Scientist: The target is the probable diguanylate cyclase DgcQ from Pseudomonadota, possibly just one domain of it.

Target sequence: MLIIDIDHFKSINDTWGHDVGDEAIIALTRQLQITLRGSDIIGRFGGDEFAVIMCGTPADSAITAMSRVHERLNTLRLPGAPQVMLRISVGVAPLTPQIGHYREWLKSADMALYKAKNAGRNRTEVAA

Starting minibinder, 85 residues: MTELEKLMAEAEAYMAYQPELNAKSPSPELDQIGIEIREALLAVGLGIEWERMGTPEEEIEKQKRDIREDLAEIRKKLESVRARL

Here is the predicted structure of the unmutated complex.
Amino acid sequence: MLIIDIDHFKSINDTWGHDVGDEAIIALTRQLQITLRGSDIIGRFGGDEFAVIMCGTPADSAITAMSRVHERLNTLRLPGAPQVMLRISVGVAPLTPQIGHYREWLKSADMALYKAKNAGRNRTEVAA
Amino acid sequence: MTELEKLMAEAEAYMAYQPELNAKSPSPELDQIGIEIREALLAVGLGIEWERMGTPEEEIEKQKRDIREDLAEIRKKLESVRARL
């Protein structure tokens, strides 16, 4: 499972308005859809958070996939605010035998996301 | 088509039927319903991975039952919202 969060999303909305914040969500969604397979599950939470299950995918492959998303975002421009640098933080949690419910899996990925944010954002971290 | 794949298709249909659930919603109720649909999709994904890993059928059947109950509640909430529009 991956949890993906737009870095500084509140600041984007506060500075450029909610229309630009919506552009950022749409842009990220498109980049995820380009990267992920039809068998992968994408769920959007709480405005600027996404949860993803990459079915049958080891953690190393998930990191590689997110590296491609990070790279594409480096050159992406939002039409309503071309000066906005759209960046994401990503937490990756592999499925373990101790995970008995999707909420436990989500919590593990959220802890990795917190680590990514504390390490300077704009990066992918894997649960310990 | 497996039962988990059918449950996934049902959850996706609820999301596609309510276009505001795929974008920013002005209603806290529609926001909460959208979260519940997406959580059901994550529960399906966990179930699919458990089947792939050879998890005991009893655990997978419990997961399927929980998903069916959640989707039934989501359907009721969506019907209630439609009745007020």

What does the site look like?

Colleague: It spans target strands carrying I41 to F45, A51 and I53, neighbouring loops, and a helix bearing Y102 and W105. The binder meets it mainly through helix 2. All structures and outcomes here are computed, not measured. Each variant is compared with the parent, the best design so far.

Scientist: Binder L46, in helix 2, rests against target L95, H101, Y102 and W105. Can you tell me whether L46M damages the interface?

Colleague: No, predicted binding holds. Methionine keeps those neighbours and adds target I99 and G100, apparently an even trade between hydrophobic side chains. The parent stays.

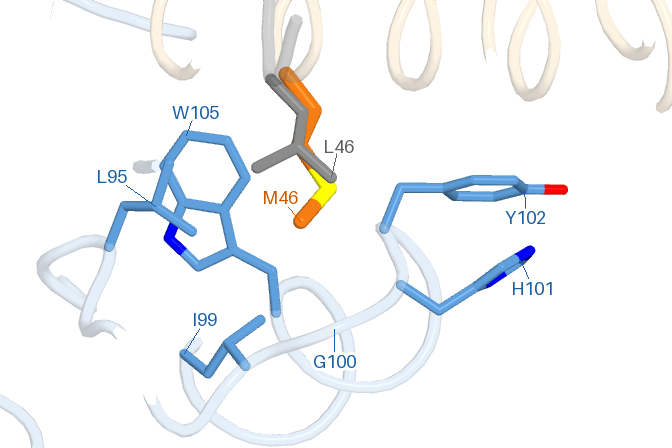
L46M beside target L95, I99, G100, H101, Y102 and W105, with the old side chain gray, the new orange and target residues blue. These views use one predicted model apiece and draw its polar contacts as dashes; the discussion ignores those that don't recur across predictions.

Scientist: Binder E49, in helix 2, touches target C55 and hydrogen-bonds to the G56 backbone. Quick check on E49A together with L46M: gain, loss, or wash?

Colleague: A predicted loss, with no reliable pose to inspect. Since L46M alone is tolerated, suspicion falls on removing the glutamate and its hydrogen bond.

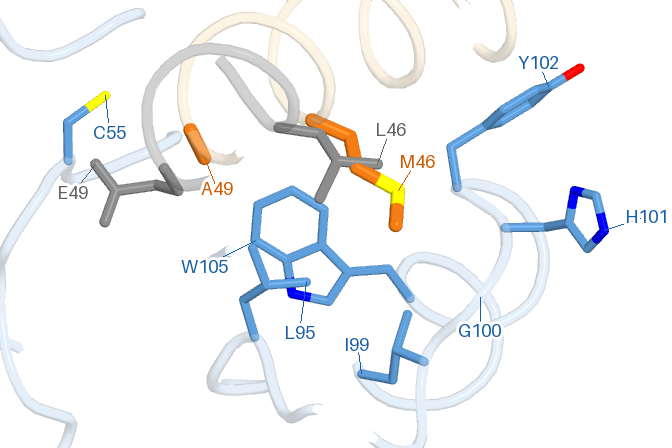
L46M and E49A with target C55, L95, I99 to Y102 and W105.

Scientist: Binder K24, in helix 1, has no lasting target contact. Does K24H weaken binding?

Colleague: No, modelled binding looks unaffected. Histidine finds no steady partner either, which probably explains it. K24 stays.

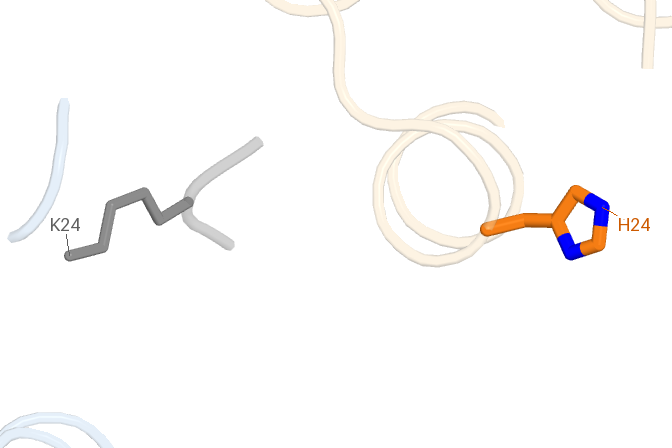
K24H, with the old binder overlaid on the new pose and no target residue near enough to draw.

Scientist: Binder N22, in helix 1, lacks a steady partner, while E49 meets target C55 and G56. True or false: N22D with E49Y boosts affinity.

Colleague: False; predicted affinity falls steeply, and the pose is too uncertain to read. Tyrosine may fit poorly against that loop, but the two mutations aren't separated.

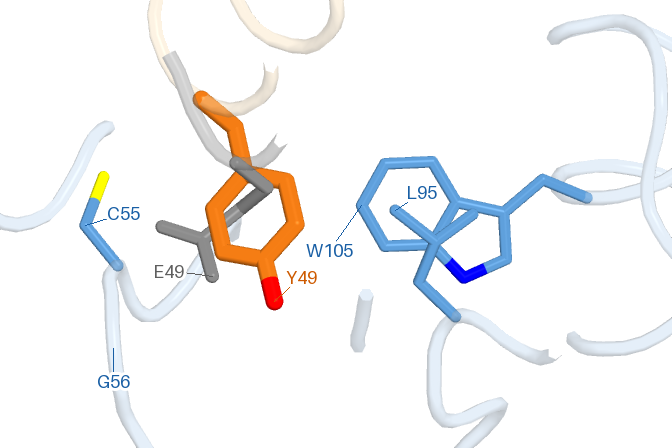
E49Y with target C55, G56, L95 and W105.

Scientist: Binder R38, in helix 2, lies along target G43, R44 and F45, hydrogen-bonding to the R44 backbone. Does R38S damage the interface?

Colleague: No, it is predicted to benefit binding greatly, and this becomes the parent. Serine keeps the hydrogen bond and the contacts with G43 and F45. A small, neutral residue probably relieves crowding and charge repulsion beside target R44.

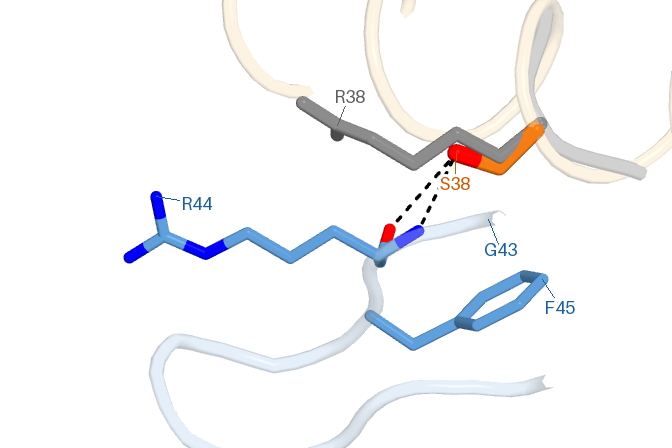
R38S with target G43, R44 and F45.

Scientist: Binder I48, in helix 2, touches target C55. Is I48K a gain, loss, or wash?

Colleague: A computed wash, so I48 stays. Lysine still touches C55 and hydrogen-bonds to the target S39 backbone, while binder L41 picks up target I41. The new bond may merely repay the cost of taking lysine out of water.

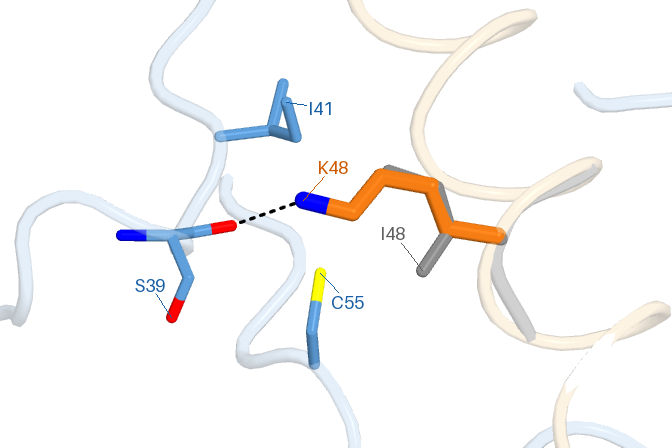
I48K with target S39, I41 and C55.

Scientist: Binder M8, in helix 1, leans on target I41. Does M8K weaken binding?

Colleague: No, it strengthens predicted binding and joins R38S in the parent. Lysine keeps that contact and hydrogen-bonds to the target G38 backbone; binder L41 also meets target I41. Lysine's carbon chain probably stands in for methionine while its amine adds a polar anchor.

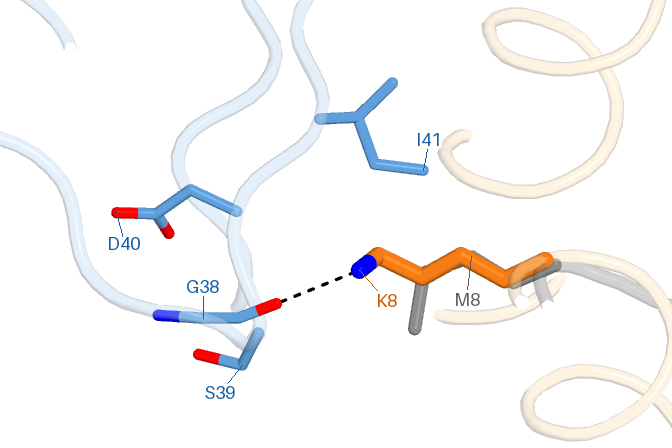
M8K with target G38, S39, D40 and I41.

Scientist: Binder E12, in helix 1, grazes target D40, and binder V44, in helix 2, sits against target I41. True or false: E12A with V44I boosts affinity.

Colleague: False; expected affinity goes down. A12 has no stable contact and I44 only brushes target I41. Binder K8 gains a hydrogen bond to the target S39 backbone, but binder E39 loses its salt bridge to target R103, and binder I48 leaves target C55. The larger isoleucine may shift the helix, though either mutation could be responsible.

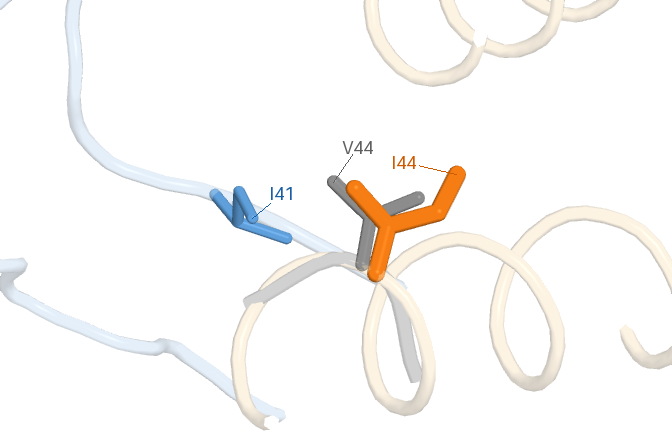
V44I with target I41.

Scientist: In helix 2, binder L41 touches target I41, and binder W50 touches target G100. Would L41F with W50Y damage the interface?

Colleague: Yes, predicted binding suffers badly. F41 reaches target I41 and I42, while Y50 meets target L95 and hydrogen-bonds to the I99 backbone. Binder V44 loses target I41. The phenyl ring may disturb the fit, but neither mutation is isolated.

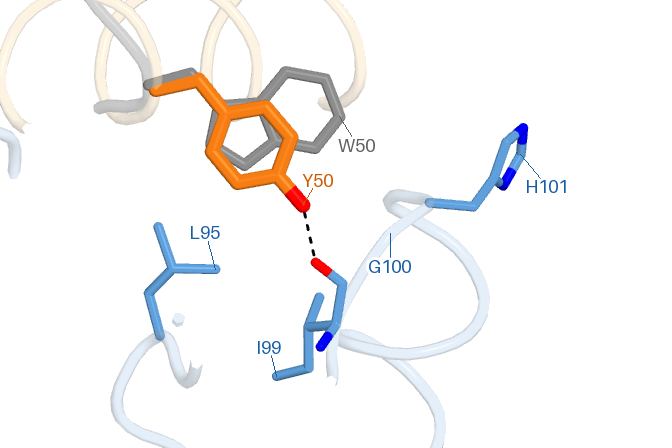
W50Y with target L95, I99, G100 and H101.

Scientist: Take that same leucine beside target I41. L41W alone: gain, loss, or wash?

Colleague: A large predicted loss. Tryptophan spreads over target I41, I42, G43, F45, A51 and I53. Yet binder K8 loses its bond to target G38, and binder I35 and S38 lose target F45 and G43, respectively. The bulky ring probably wedges its neighbours away.

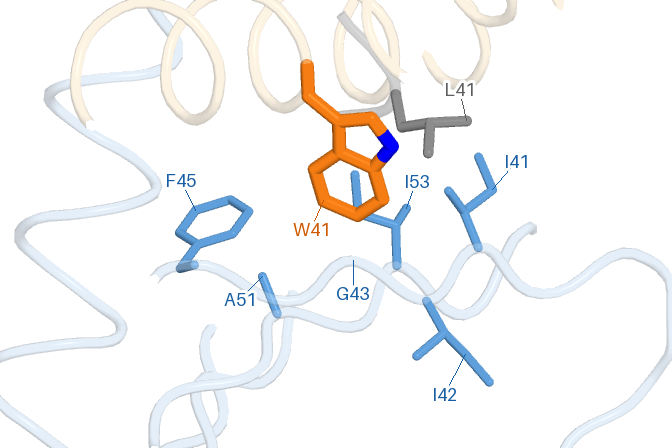
L41W with target I41, I42, G43, F45, A51 and I53.

Scientist: Binder L46 sits among target L95, H101, Y102 and W105, and binder E49 meets target C55 and G56. Does L46F with E49D weaken binding?

Colleague: Yes, in the prediction it does. Both keep their partners, F46 adds target G100, and binder M53 gains target T96 and P97. However, binder L41 and V44 leave target I41, and binder R52 leaves target G56. The larger ring, the shorter acid, or both may tilt the helix.

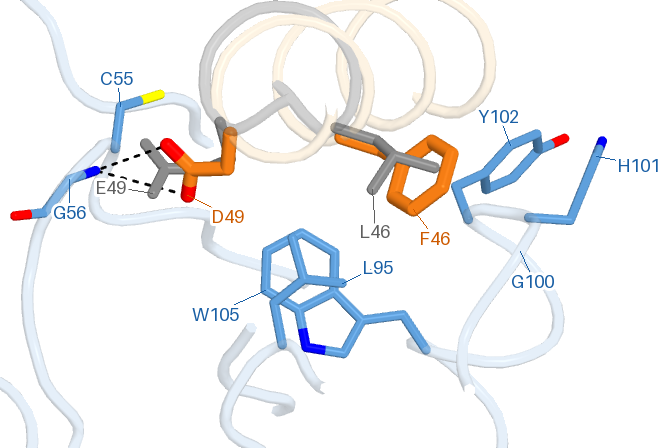
L46F and E49D with target C55, G56, L95, G100 to Y102 and W105.

Scientist: In helix 2, binder R52 touches target G56, and binder M53 touches target L95. True or false: R52N with M53Y boosts affinity.

Colleague: False; computed affinity drops. Neither replacement holds a contact, and binder V44 loses target I41, although binder E39 gains a hydrogen bond to target Y102. Long, flexible side chains may reach this edge better, but their separate roles are unresolved.

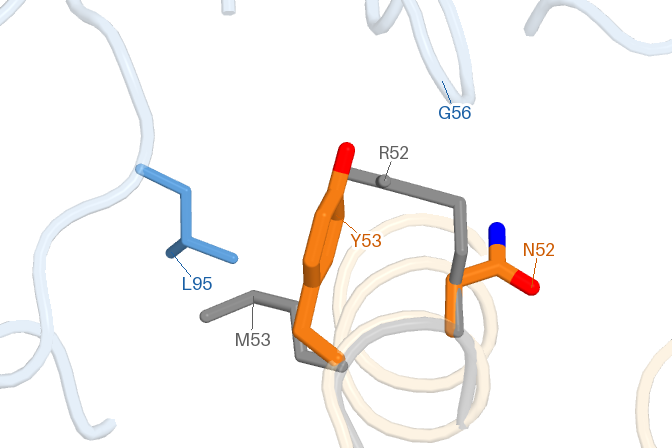
R52N and M53Y with target G56 and L95.

Scientist: Binder G34, in helix 2, just skims target R44. Can you tell me whether G34E damages the interface?

Colleague: No, binding is expected to hold level, and the parent stays. Glutamate lies against R44 and forms a salt bridge, perhaps too exposed to water to add much.

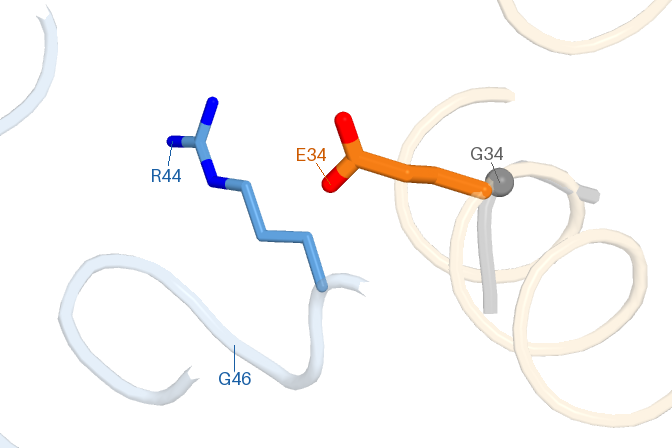
G34E with target R44 and G46.

Scientist: Back to binder L41, against target I41. Is L41P a gain, loss, or wash?

Colleague: A heavy predicted loss. Proline hardly reaches I41, and binder I35, S38 and V44 lose target F45, G43 and I41, respectively, though binder E39 gains a hydrogen bond to target Y102. Proline lacks a backbone amide hydrogen and probably distorts helix 2.

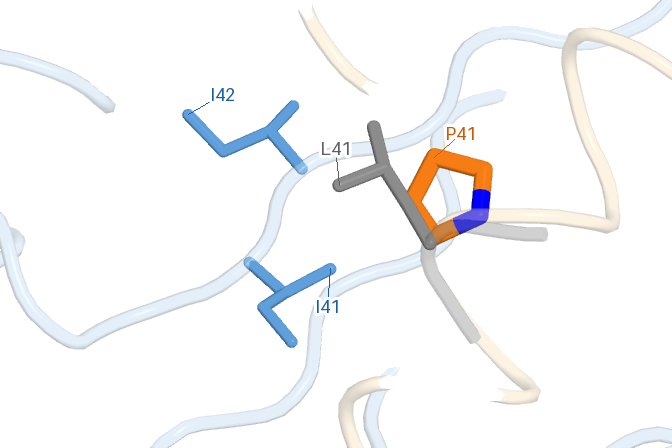
L41P with target I41 and I42.

Scientist: Binder V44 also rests on target I41. Does V44M weaken binding?

Colleague: Yes, modelled binding weakens sharply. Methionine makes only glancing contact with I41, while binder L41 and I48 lose target I41 and C55, respectively. A compact side chain seems to fit best, consistent with the variant containing V44I.

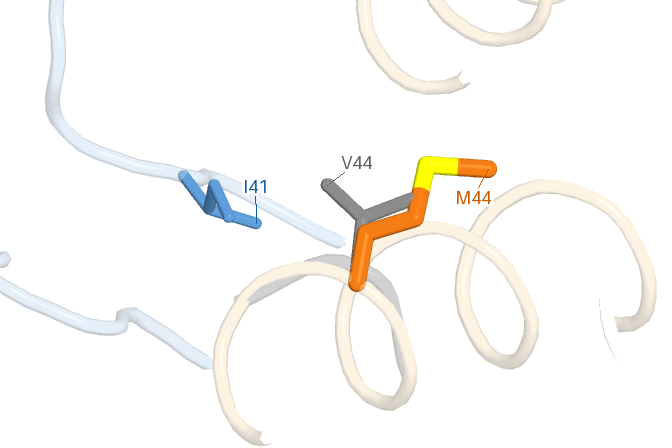
V44M with target I41.

Scientist: Binder P19, in helix 1, has no consistent contact, and binder G34 skims target R44. True or false: P19D with G34E boosts affinity.

Colleague: True, predicted affinity goes up, and both enter the parent. D19 and E34 each form a salt bridge with target R44, and binder E34, M15 and S38 nestle against it. Binder V44 loses target I41. Since G34E alone is neutral, P19D probably matters, either by itself or by helping E34 enclose the arginine.

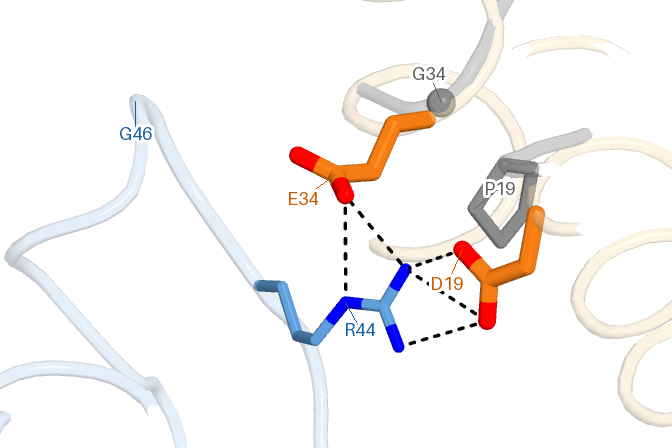
P19D and G34E with target R44 and G46.

Scientist: Which design ranks best overall?

Colleague: The one carrying M8K, P19D, G34E and R38S. Its predicted binding is far better than the start's, and its interface is modelled with confidence.

Final sequence: MTELEKLKAEAEAYMAYQDELNAKSPSPELDQIEIEISEALLAVGLGIEWERMGTPEEEIEKQKRDIREDLAEIRKKLESVRARL

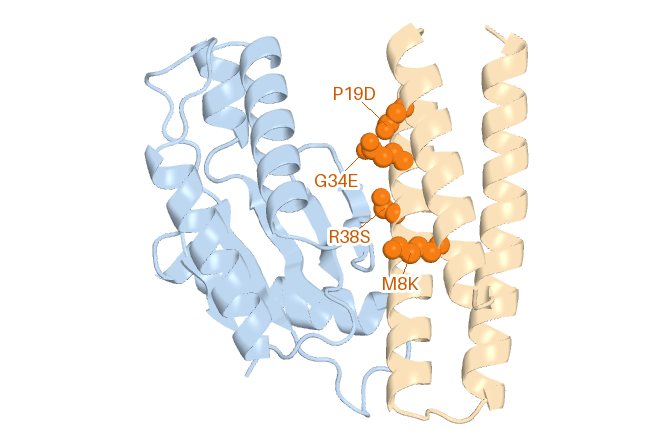
The final complex, target pale blue and binder pale orange, with side chains that differ from the start as orange spheres.

Scientist: What does this target want from a binder?

Colleague: The predictions favor a helix with a hydrophobic centre. Binder L42, never varied here, contacts target M1, F45, A51, I53, Y102 and L106. Leucine or methionine suits binder position 46, beside target L95, Y102 and W105. Around target R44, they favor a small, neutral serine at binder position 38 and acids at 19 and 34 together. At the loops, they favor side chains that reach the target backbone: binder K8 to target G38, and probably binder E49 to target G56, with binder R52 and M53 retained nearby.

They disfavor arginine at binder position 38, tryptophan or proline in place of L41, and methionine in place of V44. Phenylalanine at 41 and isoleucine at 44 are suspect too, though seen only in paired mutations. Extra contacts at one position seem to help little when they displace others along the helix.